# A nanobody against a KaiB family protein

The target is a circadian clock KaiB family protein from a Calditrichota bacterium.

Target sequence: MDNQKQIKYHFTLYILGLSVNSQNSLYNLKQMCELYLKDDYLMEIVDVLENPELAETEKILATPTLVIHKPGPVKRLVGDLGNWDRLIELLGIDI

Starting nanobody, numbered sequentially along the chain: DVQLVESGGGLVQPGGSLRLSCAASESIFRKGIMAWYRQGPGEQRELVAVINSRGRAKYADSVKGRFTISRDNAKNMVYLLMSNLRPEDTAVYYCNRPGNEPWGQGTQVTVSS

The predicted pose of the binder on its target:
């Protein structure tokens, strides 16, 4: 088991397959994370077509949806994953 | 109405400098984060620099130390001062608010080798 440093940010991105909107959202989110979070985050990607039970459990009604587990409390952002000002606010990033 | 207008591009020799300008509509600018991107031939658009509403900037590693982003919040303007230009900086440069879908036409920067 590898030792991991403490992760400050943990979130899951729910997508629908390889649609252009999903690809663009993932790319934009990765760019933000690389610039502002560097190595302090864990991002999980869930395709609802491959994991319908997870989407039902988490009540994912639209894609893309970002669920932020850390920092708490749990927050959700639906459909506007390219809006970095909104993401920075929800993640509590000090810039 | 015009949302984003980039200007200031041109042909320059390696080692030269250019200053790009971006006029953004207030609805895009909104005192939020503004960014410069670039797209080389056959490549994906890549992030070059960002600047927040208070003037704090971050840069891609490839341009750090050579490019400076700045903004004028009163005029809804964003600038990119590019110094020590290299052939790999050749691209169409775009400004935008990250996540905004409409793009301007961009401004071509060509660094001849």
């Amino acid at each position: 088991m590898d030792n991991q440093k403490q992760i400050k940010y943990h979130f899951t991105l729910y997508i629908l397959g390889l649609s252009v909107n999903s690809q663009n959202s993932l790319y934009n989110l990765k760019q933000m994370c690389e610039l502002y979070l560097k190595d302090d985050y864990l991002m999980e990607i869930v395709d609802v077509l491959e994991n319908p039970e997870l989407a039902e459990t988490e009540k994912i009604l639209a894609t893309p949806t970002l669920v932020i587990h850390k920092p708490g409390p749990v927050k959700r952002l639906v459909g506007d994953l390219g809006n970095w000002d909104r993401l920075i606010e929800l993640l509590g990033i000090d810039i | 109405d015009v949302q984003l207008v980039e200007s200031g591009g041109g042909l320059v020799q390696p080692g030269g400098s250019l200053r790009l300008s971006c006029a953004a509509s207030e609805s895009i600018f909104r005192k939020g984060i503004m960014a410069w991107y670039r797209q080389g031939p056959g490549e994906q658009r890549e992030l070059v620099a960002v600047i927040n509403s208070r003037g704090r900037a971050k840069y891609a590693d490839s341009v750090k130390g050579r490019f400076t982003i700045s903004r004028d919040n009163a005029k809804n303007m964003v600038y990119l001062l590019m110094s020590n230009l290299r052939p790999e900086d050749t691209a169409v440069y775009y400004c935008n608010r990250p996540g905004n879908e409409p793009w301007g036409q961009g401004t071509q920067v060509t660094v001849s080798s």

All structures and outcomes here are computed predictions, untested by experiment.

## CDR3 and the nearby surface

Problem. The binder's Arg97 and Gly99, both in CDR3, graze target Asn83 and Gly82 respectively. What does R97Y/G99R do?

Solution. The modelled interface deteriorates, and no reliable pose emerges. A long, charged side chain may not fit where glycine sat, although Tyr97 could also be responsible.

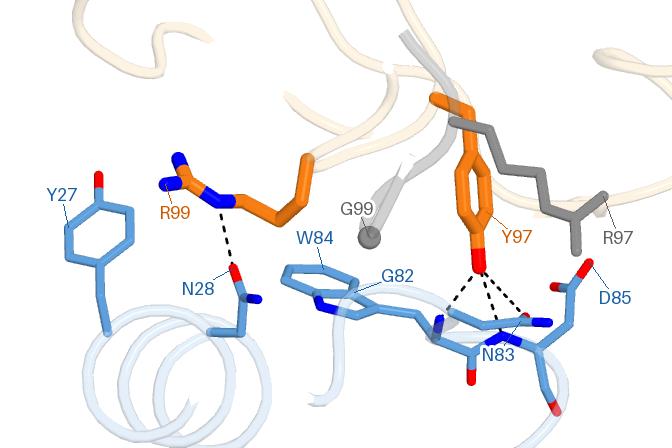
R97Y/G99R near target Gly82 and Asn83, with old side chains gray, new ones orange and target residues blue. In every panel, a dashed line is a polar contact in that particular model; a bond that most other predictions lack is treated as absent in the text.

Problem. Binder Val50, in CDR2, rests against target Leu35 and Tyr36, while Gly99 brushes target Gly82. How does V50D/G99R fare?

Solution. Predicted affinity decreases, and the binder's placement is uncertain. Burying aspartate against hydrophobic residues is probably costly, but Arg99 is common to both candidates so far.

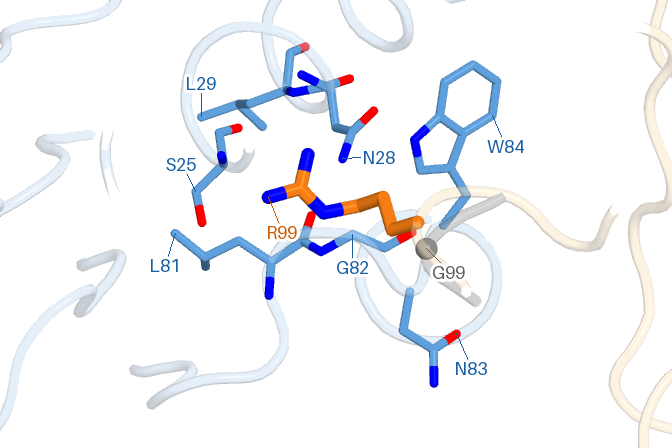
G99R, overlaid on the earlier pose, near target Asn28 and Gly82.

Problem. Beside the binder's lightly touching Gly99, Asn100 has no lasting target contact. What follows from G99V/N100R?

Solution. The modelled interface improves, making this the running best. Val99 packs against target Ser25, Asn28, Leu29, Leu81 and Gly82, whereas Arg100 finds no steady partner. Binder Leu47, Val50 and Pro98 also reach target Met32, though Leu47 leaves target Trp84. Valine plausibly fills space that glycine left empty, but neither mutation is tested alone.

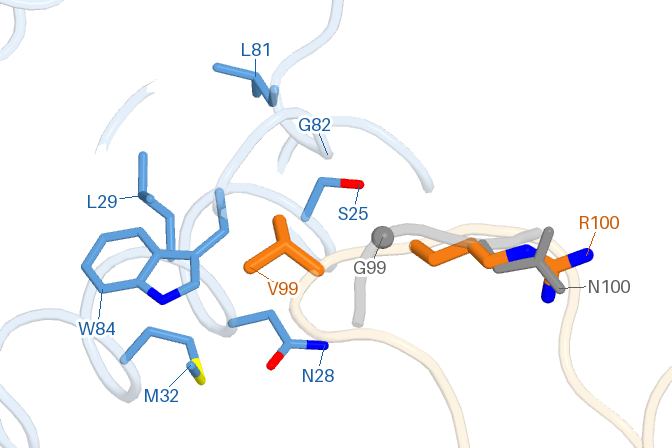
G99V/N100R with target Asn28, Leu29, Leu81 and Gly82.

## CDR2 and its neighbouring loops

Problem. In the running best, CDR2's Asn52 lies against target Ile95, and Arg54 forms a salt bridge with target Asp94. What is the effect of N52D/R54Q?

Solution. Predicted affinity decreases sharply, with no dependable pose. Adding a negative charge and removing a positive one may set up repulsion with this acidic part of the target.

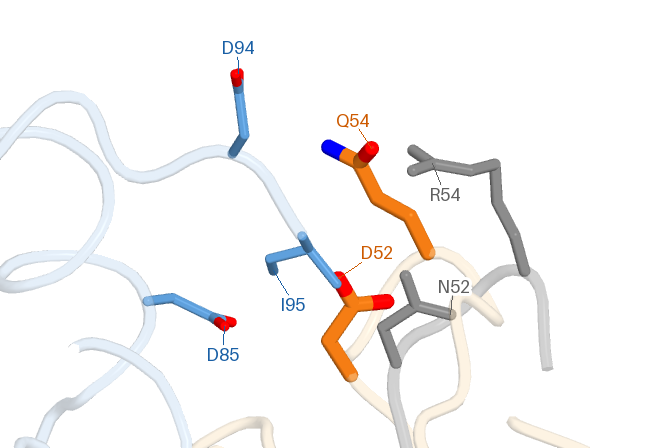
N52D/R54Q near target Asp85, Asp94 and Ile95.

Problem. Binder Ile28, in CDR1, has no regular target contact, while Arg54 pairs with target Asp94. How does I28L/R54N compare?

Solution. Predicted affinity is essentially unchanged, so the running best stays. Neither new residue holds a contact. The salt bridge therefore seems dispensable, perhaps because water competes for its charges, which shifts suspicion for the previous result toward Asp52.

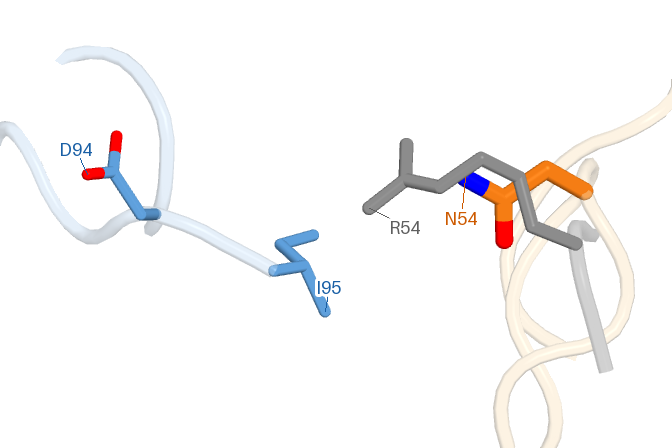
R54N beside target Asp94 and Ile95.

Problem. The binder's Asn52 contacts target Ile95, and Tyr59, also in CDR2, just reaches target Leu35. What happens with N52L/Y59P?

Solution. The modelled interface deteriorates severely and loses its defined pose. Proline removes a backbone hydrogen-bond donor and may distort the binder's strand, while leucine gives up the polar group at 52. Either could matter.

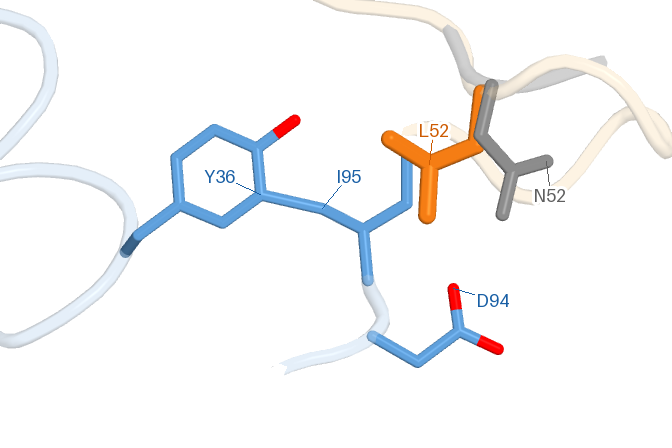
N52L, overlaid on the earlier pose, near target Tyr36 and Ile95.

Problem. Binder Arg54 pairs with target Asp94, and CDR3's Glu101 skims target Ser25. What does R54E/E101D do?

Solution. There is a large decrease in predicted affinity, and no trustworthy pose. Neutral asparagine was tolerated at 54, but glutamate may be repelled by target Asp94. The shorter side chain at 101 could contribute.

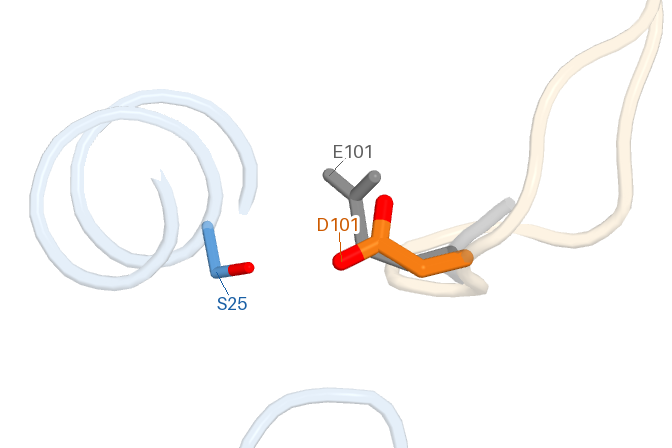
E101D, overlaid on the earlier pose, beside target Ser25.

Problem. Binder Val99 nestles among target Ser25, Asn28, Leu29, Leu81 and Gly82, and Arg54 bridges to target Asp94. How does R54Y/V99F fare?

Solution. The modelled interface deteriorates. Phe99 keeps valine's partners and adds target Trp84, but Tyr54 touches nothing consistently, and binder Arg97 loses a salt bridge to target Asp85. The larger ring may displace CDR3, so extra contacts need not mean a better fit.

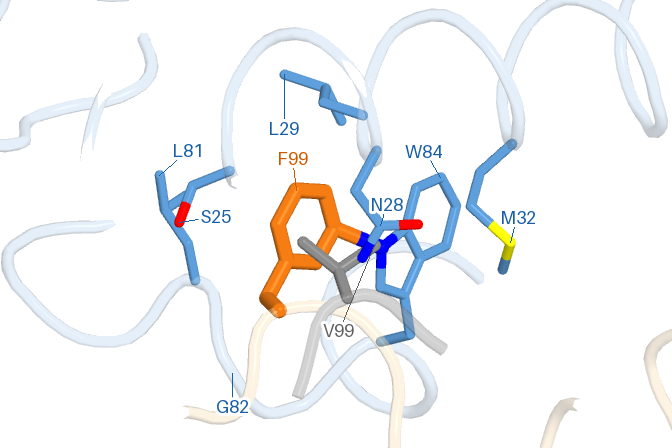
V99F among target Asn28, Leu29, Gly82 and Trp84.

Problem. CDR1's Lys31 has no stable target partner, and binder Asn52 lies against target Ile95. What follows from K31Y/N52M?

Solution. Predicted affinity decreases steeply, and the pose is unresolved. Like leucine, methionine lacks a strong hydrogen-bonding group, which position 52 may need. An effect of Tyr31 cannot be excluded.

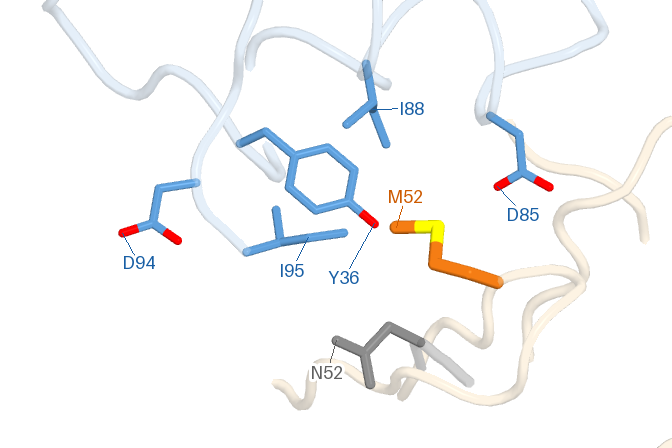
N52M near target Tyr36, Ile88 and Ile95.

Problem. CDR2's Lys58 lies along target Leu35 and Tyr36, and CDR3's Pro98 sits against target Met32 and Trp84. What is the effect of K58F/P98Y?

Solution. The modelled interface deteriorates greatly, leaving no credible pose. Two aromatic rings may crowd surfaces that are already occupied, and losing proline could loosen CDR3.

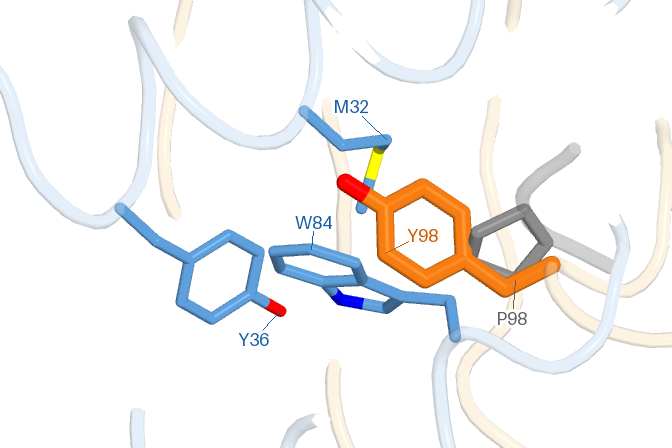
P98Y, overlaid on the earlier pose, near target Met32 and Trp84.

Problem. Binder Asn52 still touches target Ile95, and Arg54 still pairs with target Asp94. How does N52H/R54N compare?

Solution. Predicted affinity increases greatly, and this becomes the running best. His52 hydrogen-bonds to target Tyr36 and packs against both it and Ile95, while Asn54 only grazes Ile95. Binder Ile33 and Leu47 now meet target Trp84, and Leu47 and Val50 leave target Met32. Binder Arg45 moves its backbone hydrogen bond from target Gln31 to Tyr27. Since R54N made little difference alongside I28L, histidine is the likely cause, its ring offering both a flat surface and polar atoms.

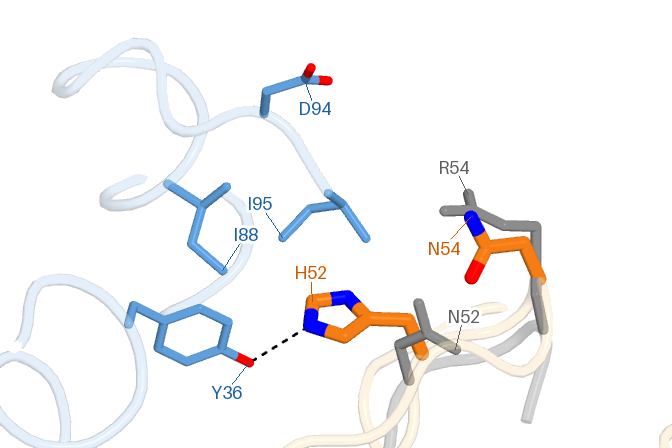
N52H/R54N with target Tyr36, Asp94 and Ile95.

Problem. Neither Phe29 nor Lys31, in the binder's CDR1, contacts the target consistently. What does F29S/K31L do?

Solution. The modelled interface improves, and both mutations join the running best. Neither new residue has a steady contact, but binder Arg100 now forms a salt bridge with target Asp80 and packs against target Gly82. The effect appears indirect, and the contacts do not show how it arises.

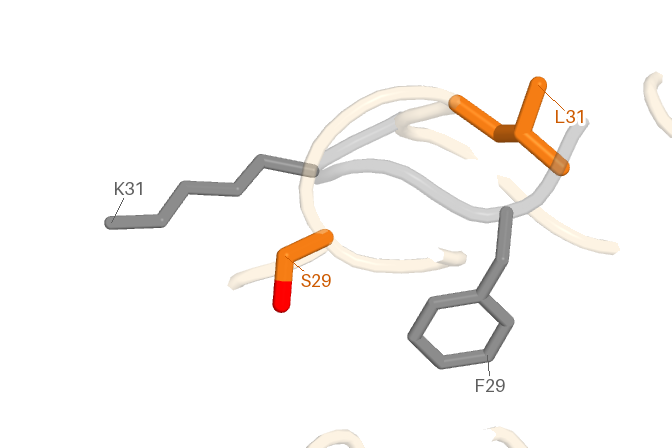
F29S/K31L, with the old binder overlaid on the new pose and no target residue near enough to draw.

## Around target Tyr36, Trp84 and Ile95

Problem. In the running best, CDR2's Arg56 lies against target Ile95 and hydrogen-bonds to its backbone. Binder Val99 contacts target Asn28, Gly82 and Trp84. What happens with R56N/V99I?

Solution. Predicted affinity decreases markedly. Asn56 keeps the hydrogen bond but loses the packing, and Ile99 retains only target Gly82. Asparagine may be too short to cover Ile95, and even one extra carbon at 99 may spoil the fit.

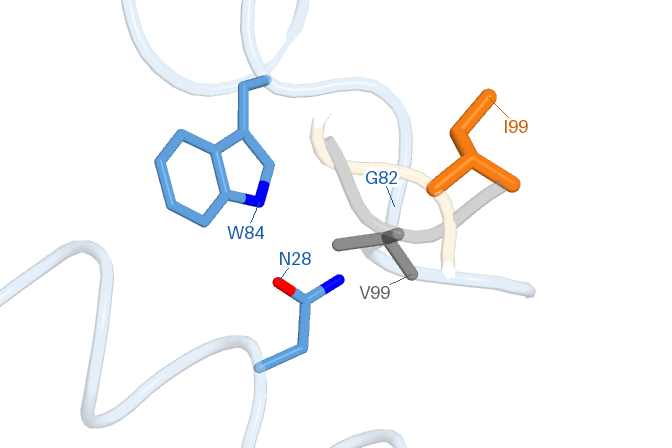
V99I with target Asn28, Gly82 and Trp84.

Problem. Binder Pro98 rests on target Trp84, which Val99 also touches along with target Asn28 and Gly82. How does P98V/V99N fare?

Solution. The modelled interface deteriorates. Val98 still meets Trp84, but Asn99 contacts only Gly82, gaining a hydrogen bond to its backbone. In the binder's framework, Gln44 loses target Tyr27 and Leu47 loses target Gln31. The new bond apparently fails to repay the lost packing.

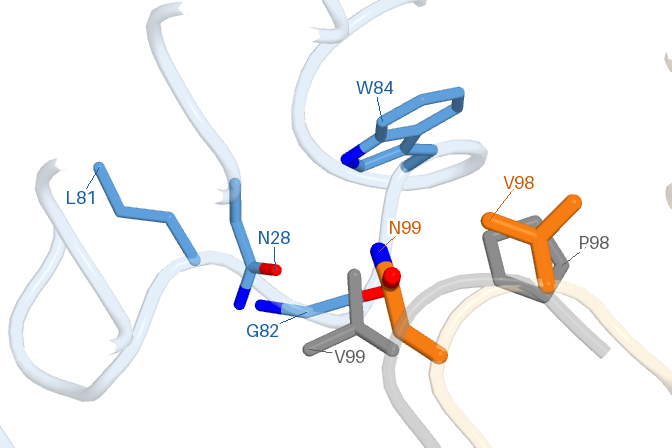
P98V/V99N near target Asn28, Gly82 and Trp84.

Problem. CDR1's Ile33 packs against target Trp84 and Asp85, and binder Val50 against target Leu35. What follows from I33L/V50Y?

Solution. Predicted affinity decreases drastically, and no convincing pose remains. Tyrosine may be too large for valine's place against the target helix, though leucine's different branching at 33 could also disturb packing.

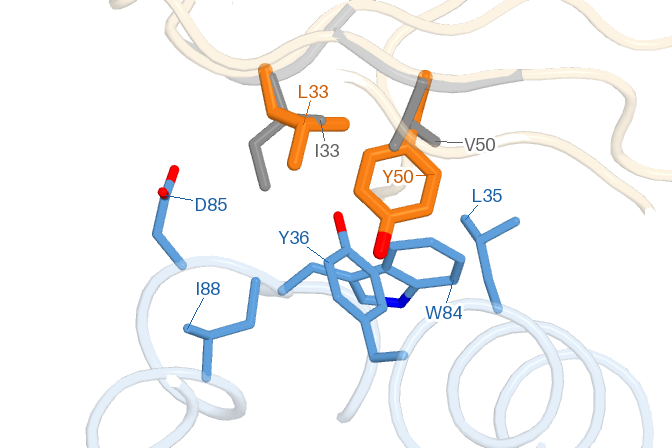
I33L/V50Y, overlaid on the earlier pose, near target Leu35 and Trp84.

Problem. CDR1's Gly32 lightly touches target Asp85, while binder Arg56 both packs against and hydrogen-bonds to target Ile95. What is the effect of G32K/R56F?

Solution. The modelled interface deteriorates. Lys32 leans on Asp85 without forming a salt bridge, and Phe56 keeps the packing but loses the hydrogen bond. Arginine may suit 56 because it supplies both, although replacing flexible Gly32 could also carry a cost.

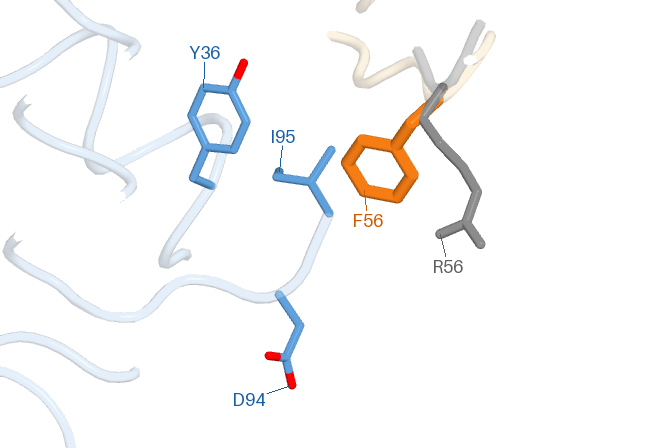
R56F near target Tyr36, Asp94 and Ile95.

Problem. Binder Pro98 and Val99 share target Trp84, with Val99 also reaching target Asn28 and Gly82. How does P98L/V99Y compare?

Solution. A large decrease in predicted affinity follows, with no settled pose. Both side chains grow, probably overfilling the space, consistent with the earlier candidates carrying larger residues here.

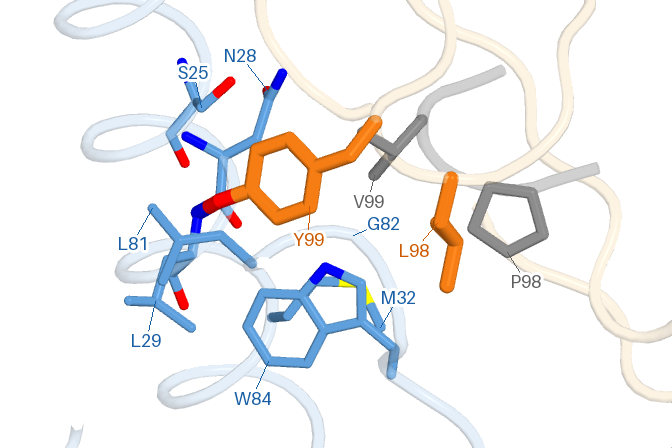
P98L/V99Y among target Asn28, Met32, Gly82 and Trp84.

Problem. Binder Lys58 lies along target Leu35 and Tyr36, and Pro98 against target Trp84. What does K58L/P98R do?

Solution. The modelled interface deteriorates heavily, and the binder cannot be placed reliably. Arginine brings bulk and charge to a hydrophobic contact, while leucine lacks lysine's reach. Position 58 only ever changes together with 98, so its own preference is unclear.

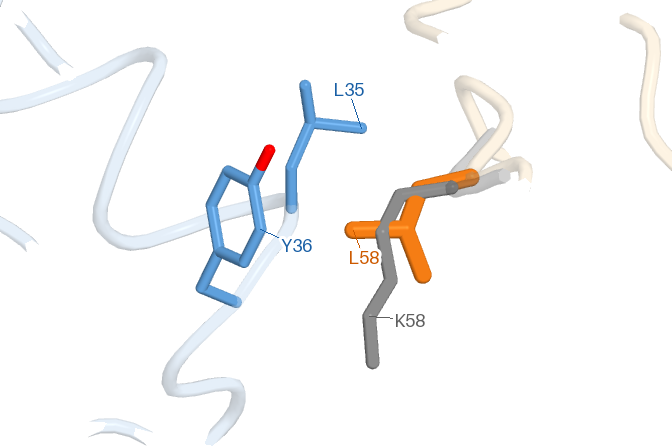
K58L beside target Leu35 and Tyr36.

Problem. Binder Val99 contacts target Asn28, Gly82 and Trp84, while Arg100 pairs with target Asp80 and lies against Gly82. What happens with V99N/R100Q?

Solution. Predicted affinity decreases substantially. Asn99 keeps only Asn28, Gln100 merely brushes Gly82, and binder Leu47 loses its backbone hydrogen bond to target Gln31. Losing hydrophobic packing and the salt bridge together probably loosens CDR3's hold.

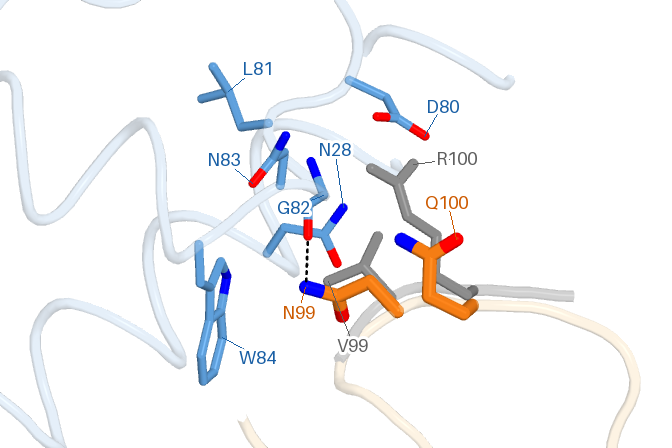
V99N/R100Q near target Asn28, Asp80 and Gly82.

## What the target wants

The best design overall carries F29S/K31L/N52H/R54N/G99V/N100R. Its interface is confidently modelled, and its predicted affinity is far above that of the starting nanobody.

Final sequence: DVQLVESGGGLVQPGGSLRLSCAASESISRLGIMAWYRQGPGEQRELVAVIHSNGRAKYADSVKGRFTISRDNAKNMVYLLMSNLRPEDTAVYYCNRPVREPWGQGTQVTVSS

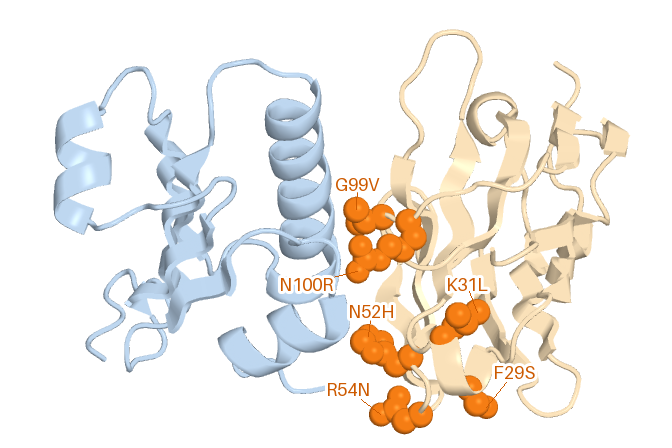
The final complex, with the target pale blue, the binder pale orange and changed side chains as orange spheres.

The predictions favor closely fitting hydrophobic residues over the target's helices: binder Ile33, Leu47, Pro98 and Val99 around target Trp84, and Leu47 and Val50 on target Leu35. Binder Lys58 also covers target Leu35 and Tyr36. In the unmutated framework, Gln44, Arg45 and Leu47 engage target Tyr27 and Gln31, and Asp61 pairs with target Lys38, though binder Lys64 brings a like charge close by.

At the polar contacts, the predictions favor side chains that both pack and bond: His52 at target Tyr36 and Ile95, Arg56 at target Ile95, and Arg100 at target Asp80 and Gly82. Position 54 can do without its salt bridge, and CDR1 positions 29 and 31 can matter without steady contact.

Because mutations come in pairs, the cautions are tentative. The predictions argue against acidic residues at binder positions 50, 52 and 54, leucine or methionine at 52, bulky rings at 50, replacing Pro98, and anything larger or more polar than valine at 99.